# Editing a nanobody against FliS

The target is the flagellar protein FliS from Lactobacillaceae.

Target sequence: MGYQEVNNSYLKNQVMGASPIRLVIMLYEGAIRSMKIAKAAIEKQDVVQAHTQLVKAQKIIAELKNSVNPEVDVTISQNLVNLYDFCNEQLFQANLQKDSSLVDSAINTMTELLDSWKQLEQKKD

Starting nanobody, numbered sequentially along the chain: EVQLVESGGGVVQPGRSLRLSCAASGFTFSGYGMHWVRQAPGKGLEWIGNIFRDGDTNYNPSLKSLVTISRDDSTNTLYLQMNSLRAEDTAIYYCARLPLMFDSSGDGRSSWGKGTLVTVSS

Backbone model:
């Protein structure tokens, strides 16, 4: 994964202030929260709640993917898009298979990216 | 260019309801999820919730029974309904669209409104 690479590229090319970074962080936290609720729902065999929360997480990740500007740094932008696509494929398969370990894979990936955004926000303060 | 303008704030008594509006322009509103956030005096930003482009909503668990987010794609307007207002709901309320990442323009503020102040006071 290119988590530090994403952070470094953002510093080189970014022009976004701290408040917009904060909304990105809030979306990450919302997606992670929905994935954790879904994981617990899978473990309780609450398939309706698992489906609902996995779909909400996928929609958040799709919004994040659609916000990536591909024209600024094609390599790093594509790497970030690929990470979002990986997460959504894991969540799709987790929902199909009711497999909480695939949810964990997406949670871990998004959490590492979140930590990178939080570091970027602190440097902008 | 993206523009978001909040309105409907003001002074209200505790226990009352208030609806905030956010007028959007400069982008295809129906193609984006939208967010409400607030900032109380002396506090950090608090996420209220979002509405996806399909109309489904997601709320901060601490606020879910007090707020409703809706959208009208025919008028490019986002709404926040707040009920049973309390003094702790005093804040500047912002609507937001997720900013374009890696934007070379140098300013993500066009993806936030300037906010509307809600003061809950007797």
């Amino acid at each position: 994964m290119g988590y530090q690479e994403v952070n470094n590229s953002y510093l080189k090319n970014q022009v976004m202030g701290a408040s917009p970074i904060r909304l990105v962080i809030m979306l990450y936290e919302g997606a992670i929260r929905s994935m954790k609720i879904a994981k617990a729902a899978i473990e309780k065999q609450d398939v309706v709640q698992a489906h609902t929360q996995l779909v909400k997480a996928q929609k958040i990740i799709a919004e994040l993917k659609n916000s990536v500007n591909p024209e600024v740094d094609v390599t790093i932008s594509q790497n970030l898009v690929n990470l979002y696509d990986f997460c959504n494929e894991q969540l799709f398969q987790a929902n199909l298979q009711k497999d909480s370990s695939l949810v964990d894979s997406a949670i871990n990936t998004m959490t590492e990216l979140l930590d990178s955004w939080k570091q970027l926000e602190q440097k902008k303060d | 260019e993206v523009q978001l303008v909040e309105s409907g704030g003001g002074v209200v008594q505790p226990g009352r309801s208030l609806r905030l509006s956010c007028a959007a322009s400069g982008f295809t509103f129906s193609g984006y999820g939208m967010h409400w956030v607030r900032q109380a005096p002396g506090k950090g930003l608090e996420w209220i919730g979002n509405i996806f482009r399909d109309g489904d909503t997601n709320y901060n668990p601490s606020l879910k029974s007090l707020v409703t987010i809706s959208r009208d794609d025919s008028t490019n307007t986002l709404y926040l309904q707040m009920n049973s207002l309390r003094a702790e709901d005093t804040a500047i309320y912002y609507c937001a669209r997720l900013p374009l990442m890696f934007d070379s323009s140098g300013d993500g503020r066009s993806s936030w409104g300037k906010g509307t102040l809600v003061t809950v006071s007797s």

All structures and binding changes here are computed predictions, not experimental observations.

## Leu100Asp + Ser105Tyr

In the binder's CDR3, Leu100 rests against target Asn69, while Ser105 makes no lasting contact. Does Leu100Asp + Ser105Tyr deserve priority when choosing binders to make?

Not particularly; predicted binding is about the same, so the starting sequence remains the working design. Asp100 grazes target Ser67, Tyr105 finds no steady partner, and binder Val37 gains contact with target Met26. Leucine seems dispensable at position 100.

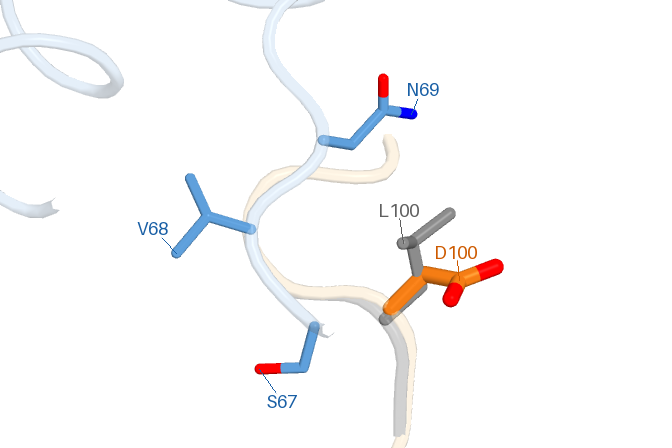
Leu100Asp, with the old side chain gray, the new one orange, and target Ser67, Val68 and Asn69 blue. Each close-up shows one of several predicted models, with close polar atoms joined by dashes; the text goes by what most predictions agree on, which may be fewer bonds.

## Met101Phe

CDR3 Met101 nestles against target Val24, Ser67, Val68 and Trp117, and forms backbone hydrogen bonds with Ser67 and Asn69. Does Met101Phe retain, exceed or fall short of the working design's binding?

It is predicted to fall short. No reliable pose emerges, but a rigid ring may fit poorly where flexible methionine can bend between neighbours.

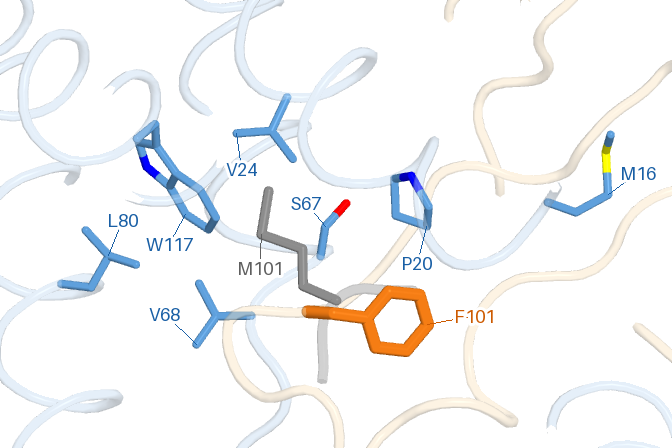
Met101Phe among target residues including Val24, Ser67, Val68 and Trp117.

## Asp56Phe + Phe102Ile

CDR2 Asp56 forms a salt bridge with target Lys59, and CDR3 Phe102 lies against target Val68, Val72, Ile76, Ser77 and Leu80. Is Asp56Phe + Phe102Ile a gain-of-affinity pair?

No, predicted affinity drops sharply, and the binder's placement is uncertain. Losing the charge pair, reducing the hydrophobic contact, or both could be responsible.

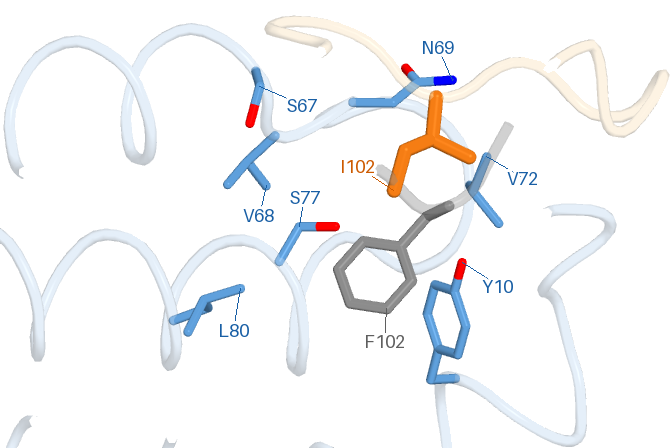
Phe102Ile laid onto the earlier design's pose, with target residues including Val68, Val72 and Leu80.

## Asp103Gly

CDR3 Asp103 only brushes target Asn13, Gln14 and Asn69. True or false: Asp103Gly makes the nanobody a weaker binder.

False; modelled binding barely shifts, and the edit is not kept. Gly103 skims target Asn69 and Val72, and the missing carboxylate probably contributes little.

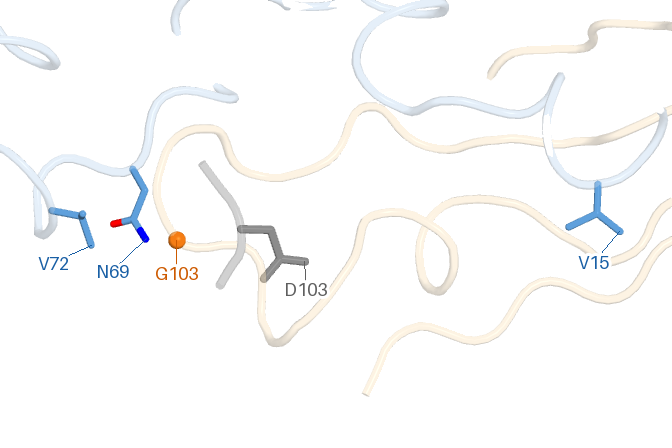
Asp103Gly beside target Val15, Asn69 and Val72.

## Arg97Tyr

Arg97, at the base of CDR3, lightly touches target Leu23. Say we introduce Arg97Tyr: gain, loss or no real change in binding?

A large predicted gain, and this becomes the working design. Tyr97 still only grazes Leu23, but the pose shifts. Binder Val37 meets target Met26, binder Gln39 hydrogen-bonds to target Gln14, and binder Met101 trades target Val68 for Pro20. Binder Leu98 loses target Leu27 and Glu63.

The benefit looks indirect: replacing a charge with an aromatic ring may seat CDR3 better against this largely nonpolar surface.

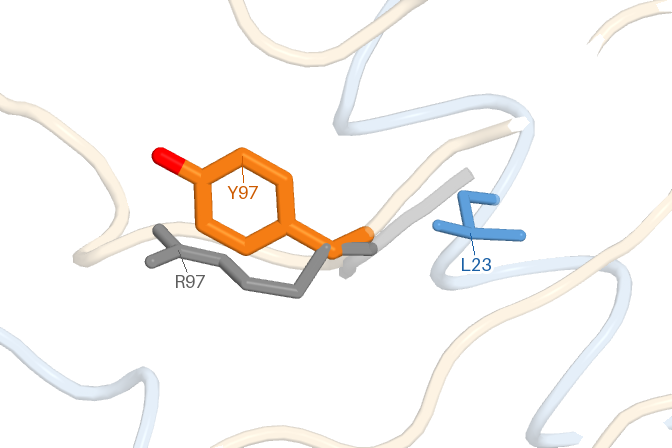
Arg97Tyr beside target Leu23.

## Ser111Ile

CDR3 Ser111 makes glancing contact with target Pro20. Does the Ser111Ile variant bind less well than the working design?

Yes, far less well in the prediction. Ile111 has no steady contact, and hydrogen bonds disappear between binder Gln39 and target Gln14, and between binder Trp112 and the backbone of target Ser19. The branched side chain may disturb the end of the loop.

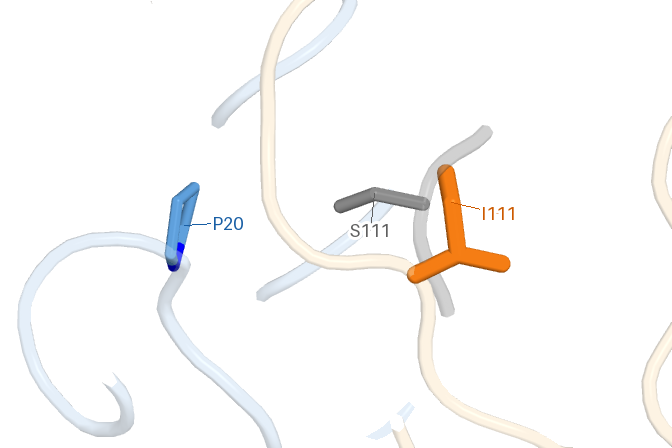
Ser111Ile with target Pro20.

## Phe52Leu

CDR2 Phe52 presses against target Lys59 and Ile60. Should Phe52Leu be prioritized?

No, deprioritize it; predicted binding falls steeply. There is no dependable pose to inspect. Since leucine is also hydrophobic, the ring's broad, flat face is probably what suits this target helix.

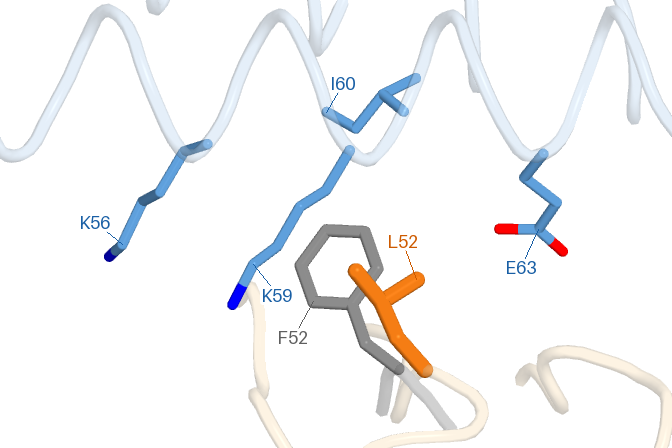
Phe52Leu with target Lys56, Lys59, Ile60 and Glu63.

## His35Ile + Asp54Ser

CDR1 His35 touches target Leu23 and Leu27 and hydrogen-bonds to Glu63, while CDR2 Asp54 forms a salt bridge with target Lys59. Does His35Ile + Asp54Ser match, exceed or fall short of the working design?

Its computed binding falls far short, with no trustworthy pose. Isoleucine's side chain cannot hydrogen-bond and serine lacks the charge, so either edit could be costly.

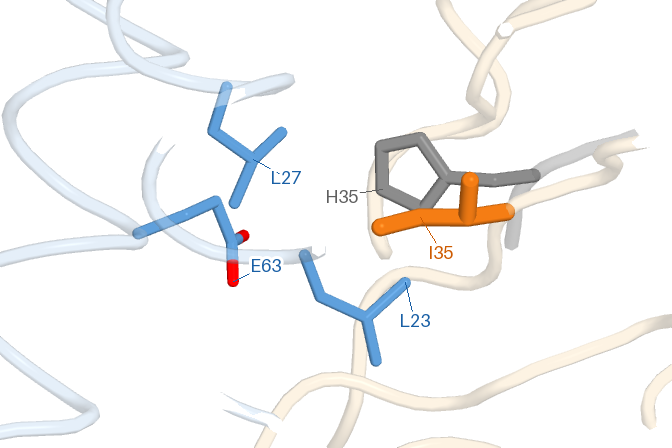
His35Ile with target Leu23, Leu27 and Glu63.

## Gly33Tyr

CDR1 Gly33 just reaches target Glu63. Is Gly33Tyr a gain-of-affinity edit?

No, it greatly reduces predicted affinity. Tyr33 leans on Glu63, but CDR2 loses ground: Phe52 leaves target Ile60, Asp54 loses its salt bridge to target Lys59, and Thr57 its backbone hydrogen bond to target Lys56. The bulky ring likely pushes that loop off the helix.

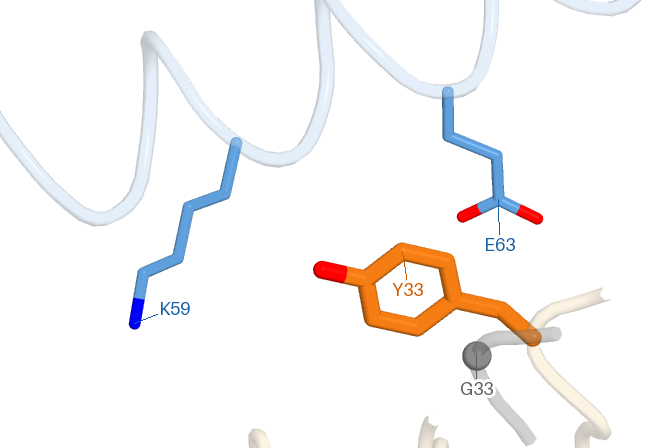
Gly33Tyr beside target Lys59 and Glu63.

## Thr57Trp

CDR2 Thr57 hydrogen-bonds through its backbone to target Lys56. True or false: Thr57Trp weakens binding.

False; predicted binding hardly moves, and the working design keeps threonine. Trp57 makes the same bond, and a backbone interaction presumably depends little on the side chain.

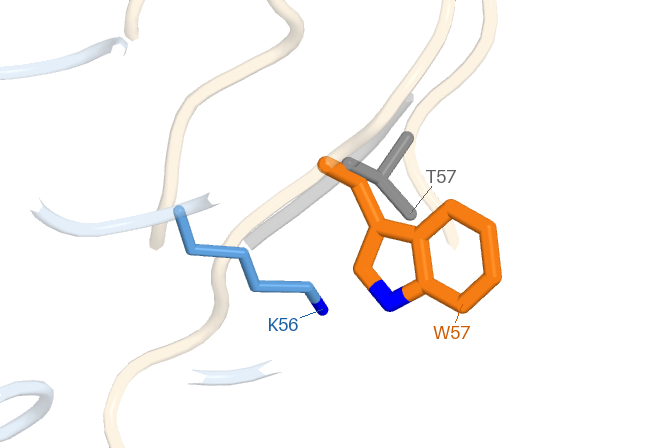
Thr57Trp beside target Lys56.

## Met101Tyr

In the working design, Met101 contacts target Pro20, Ile21, Val24, Ser67 and Trp117, with a backbone hydrogen bond to Ser67. Suppose we build in Met101Tyr: gain, loss or no real change?

A large predicted loss. The pose shifts and Tyr101 lies on target Asn69 instead. Binder Asp56 gains a salt bridge to target Lys56 and binder Trp112 reaches target Leu23, but binder Gln39 and Phe102 lose target Gln14 and Val72, respectively. Together with Met101Phe, this suggests that the pocket accommodates aromatic rings poorly.

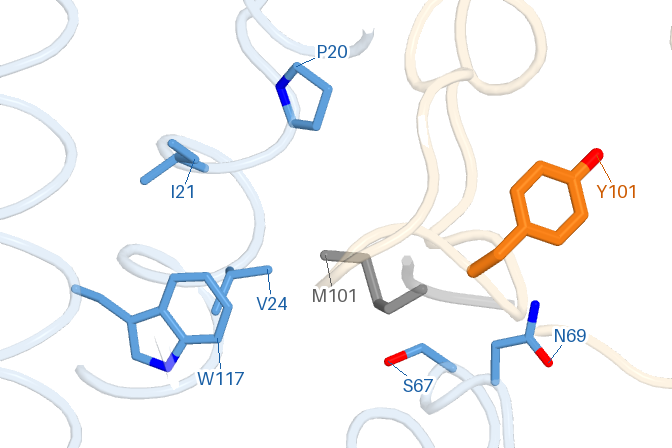
Met101Tyr with target Pro20, Ile21, Val24, Ser67, Asn69 and Trp117.

## Phe102Asn

Binder Phe102 now sits against target Val72 and Trp117. Does Phe102Asn bind less well than the working design?

Yes, it is expected to bind much less well. Asn102 merely brushes target Asn69. In the shifted pose, binder Met101 loses target Val24 and Trp117, and binder Gln39 loses target Gln14. A small polar amide probably cannot anchor the loop on this hydrophobic patch.

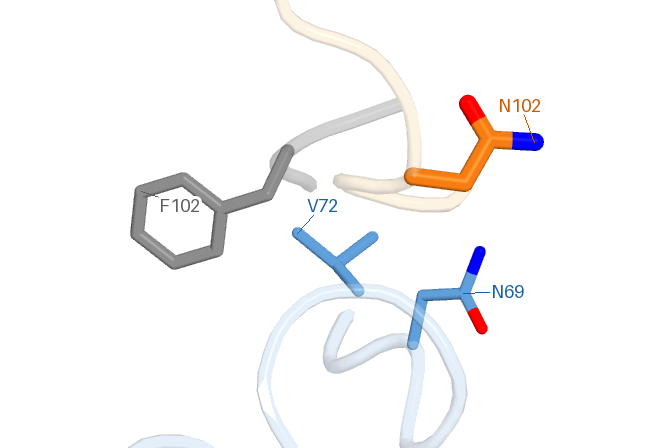
Phe102Asn near target Asn69 and Val72, with the old binder laid onto the new pose.

## Phe52Gln + Asp103Gly

Binder Phe52 covers target Lys59 and Ile60, while binder Asp103 skims target Asn69. Is Phe52Gln + Asp103Gly worth prioritizing?

No; computed binding falls heavily and the pose is unresolved. Asp103Gly alone is about neutral in the starting design, so losing the ring is the likelier cause, in line with Phe52Leu.

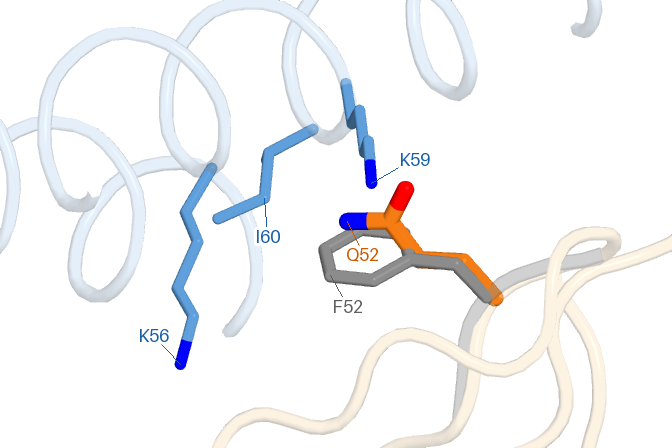
Phe52Gln laid onto the earlier design's pose, with target Lys56, Lys59 and Ile60.

## Met101Tyr + Gly108Tyr

Binder Met101 occupies the pocket around target Val24 and Trp117, and CDR3 Gly108 grazes target Pro20. Does Met101Tyr + Gly108Tyr retain, exceed or fall short of the working design's binding?

It is predicted to fall far short. Tyr101 lies against target Asn69 and Pro70, while Tyr108 still only grazes Pro20. Binder Leu100 loses target Ser67 and Asn69, and binder Phe102 loses target Val72. New contacts from binder Pro41, Trp112 and Leu117 to target Tyr10, Leu23 and Asn7, respectively, do not compensate. Given its effect alone, Met101Tyr could account for the loss.

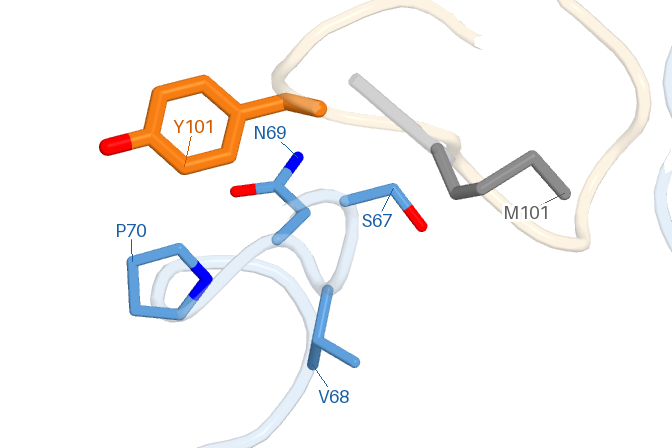
Met101Tyr near target Ser67, Val68, Asn69 and Pro70, with the old binder laid onto the new pose.

## Arg109Ile

CDR3 Arg109 has only a faint contact with target Val15. Does Arg109Ile raise affinity?

No, it lowers predicted affinity. Ile109 has no stable partner, binder Gln39 loses its bond to target Gln14, and binder Met101 no longer packs against target Ser67. Arginine's own contact does not explain this; an effect on loop shape is possible.

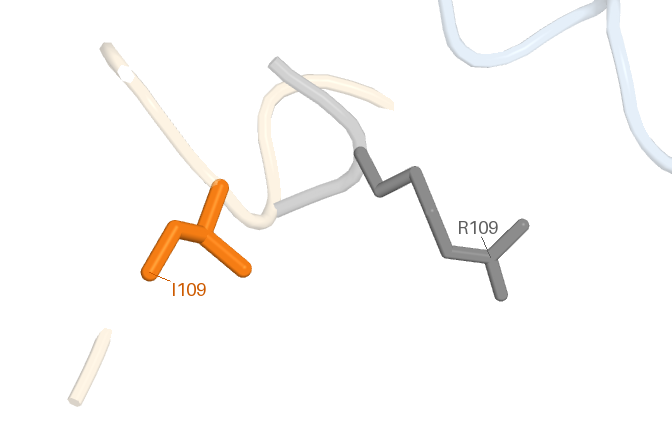
Arg109Ile with the old binder laid onto the new pose and no target residue close enough to draw.

## Gly33Asn + Leu100Tyr

Binder Gly33 lightly touches target Glu63, and binder Leu100 rests on target Ser67 and Asn69. True or false: Gly33Asn + Leu100Tyr makes a weaker binder.

False; it is predicted to bind much more strongly and becomes the working design. Asn33 sits against target Glu63 and hydrogen-bonds to it, while Tyr100 lies on target Asn69. Binder Met101 gives up target Pro20 and gains Leu64, Val68 and Tyr84.

Asparagine may supply a donor to the carboxylate without the crowding suspected for Tyr33, and Tyr100 may help reseat CDR3. Neither edit is tested alone, so the credit belongs to the pair.

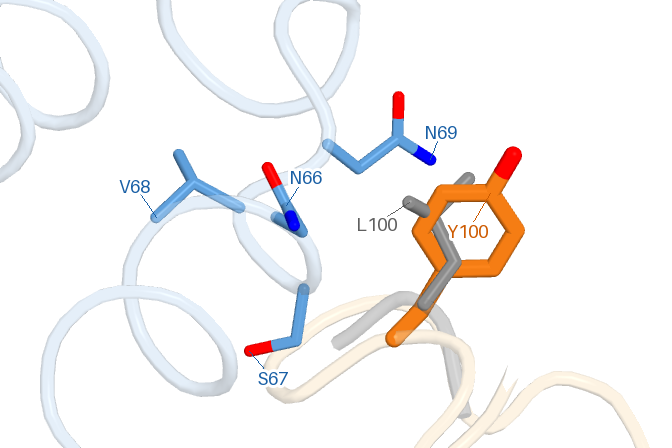
Leu100Tyr with target Asn66, Ser67, Val68 and Asn69.

## Gly33Asn + Arg97Tyr + Leu100Tyr

The best design overall carries these three edits and is predicted to bind far better than the start, with a confidently modelled interface.

Final sequence: EVQLVESGGGVVQPGRSLRLSCAASGFTFSGYNMHWVRQAPGKGLEWIGNIFRDGDTNYNPSLKSLVTISRDDSTNTLYLQMNSLRAEDTAIYYCAYLPYMFDSSGDGRSSWGKGTLVTVSS

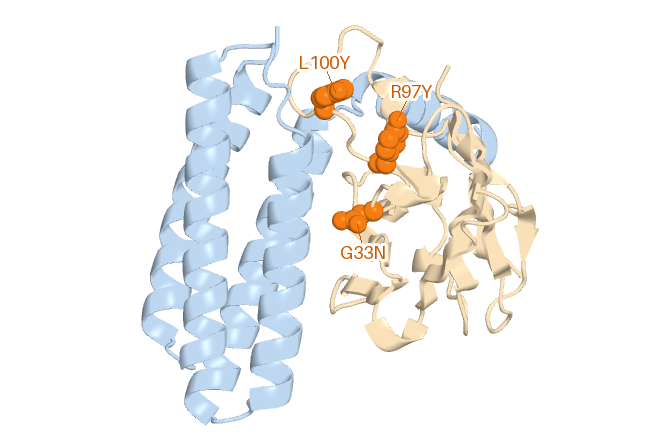
The whole final complex, with the target pale blue, the binder pale orange, and the side chains from Gly33Asn + Arg97Tyr + Leu100Tyr as orange spheres.

## What FliS wants from a binder

In CDR3, the predictions favor flexible methionine at 101, reaching target Val24, Leu64 and Trp117, and phenylalanine at 102 against target Val72 and Leu80. They also prefer tyrosine to arginine at 97, despite its scant direct contact.

Along the target helix bearing Lys59, Ile60 and Glu63, they favor an aromatic ring at binder position 52. The best design also offers Asp54 and Asp56 to the lysine, and Asn33 and His35 to the glutamate, though their individual contributions are not isolated and Asn33 is supported only together with Tyr100.

The predictions argue against rings at binder position 101, a bulky ring at 33, smaller replacements for Phe52 or Phe102, and isoleucine at 109 or 111. Positions 57, 103 and 105 appear tolerant, with no predicted gain from the edits tried.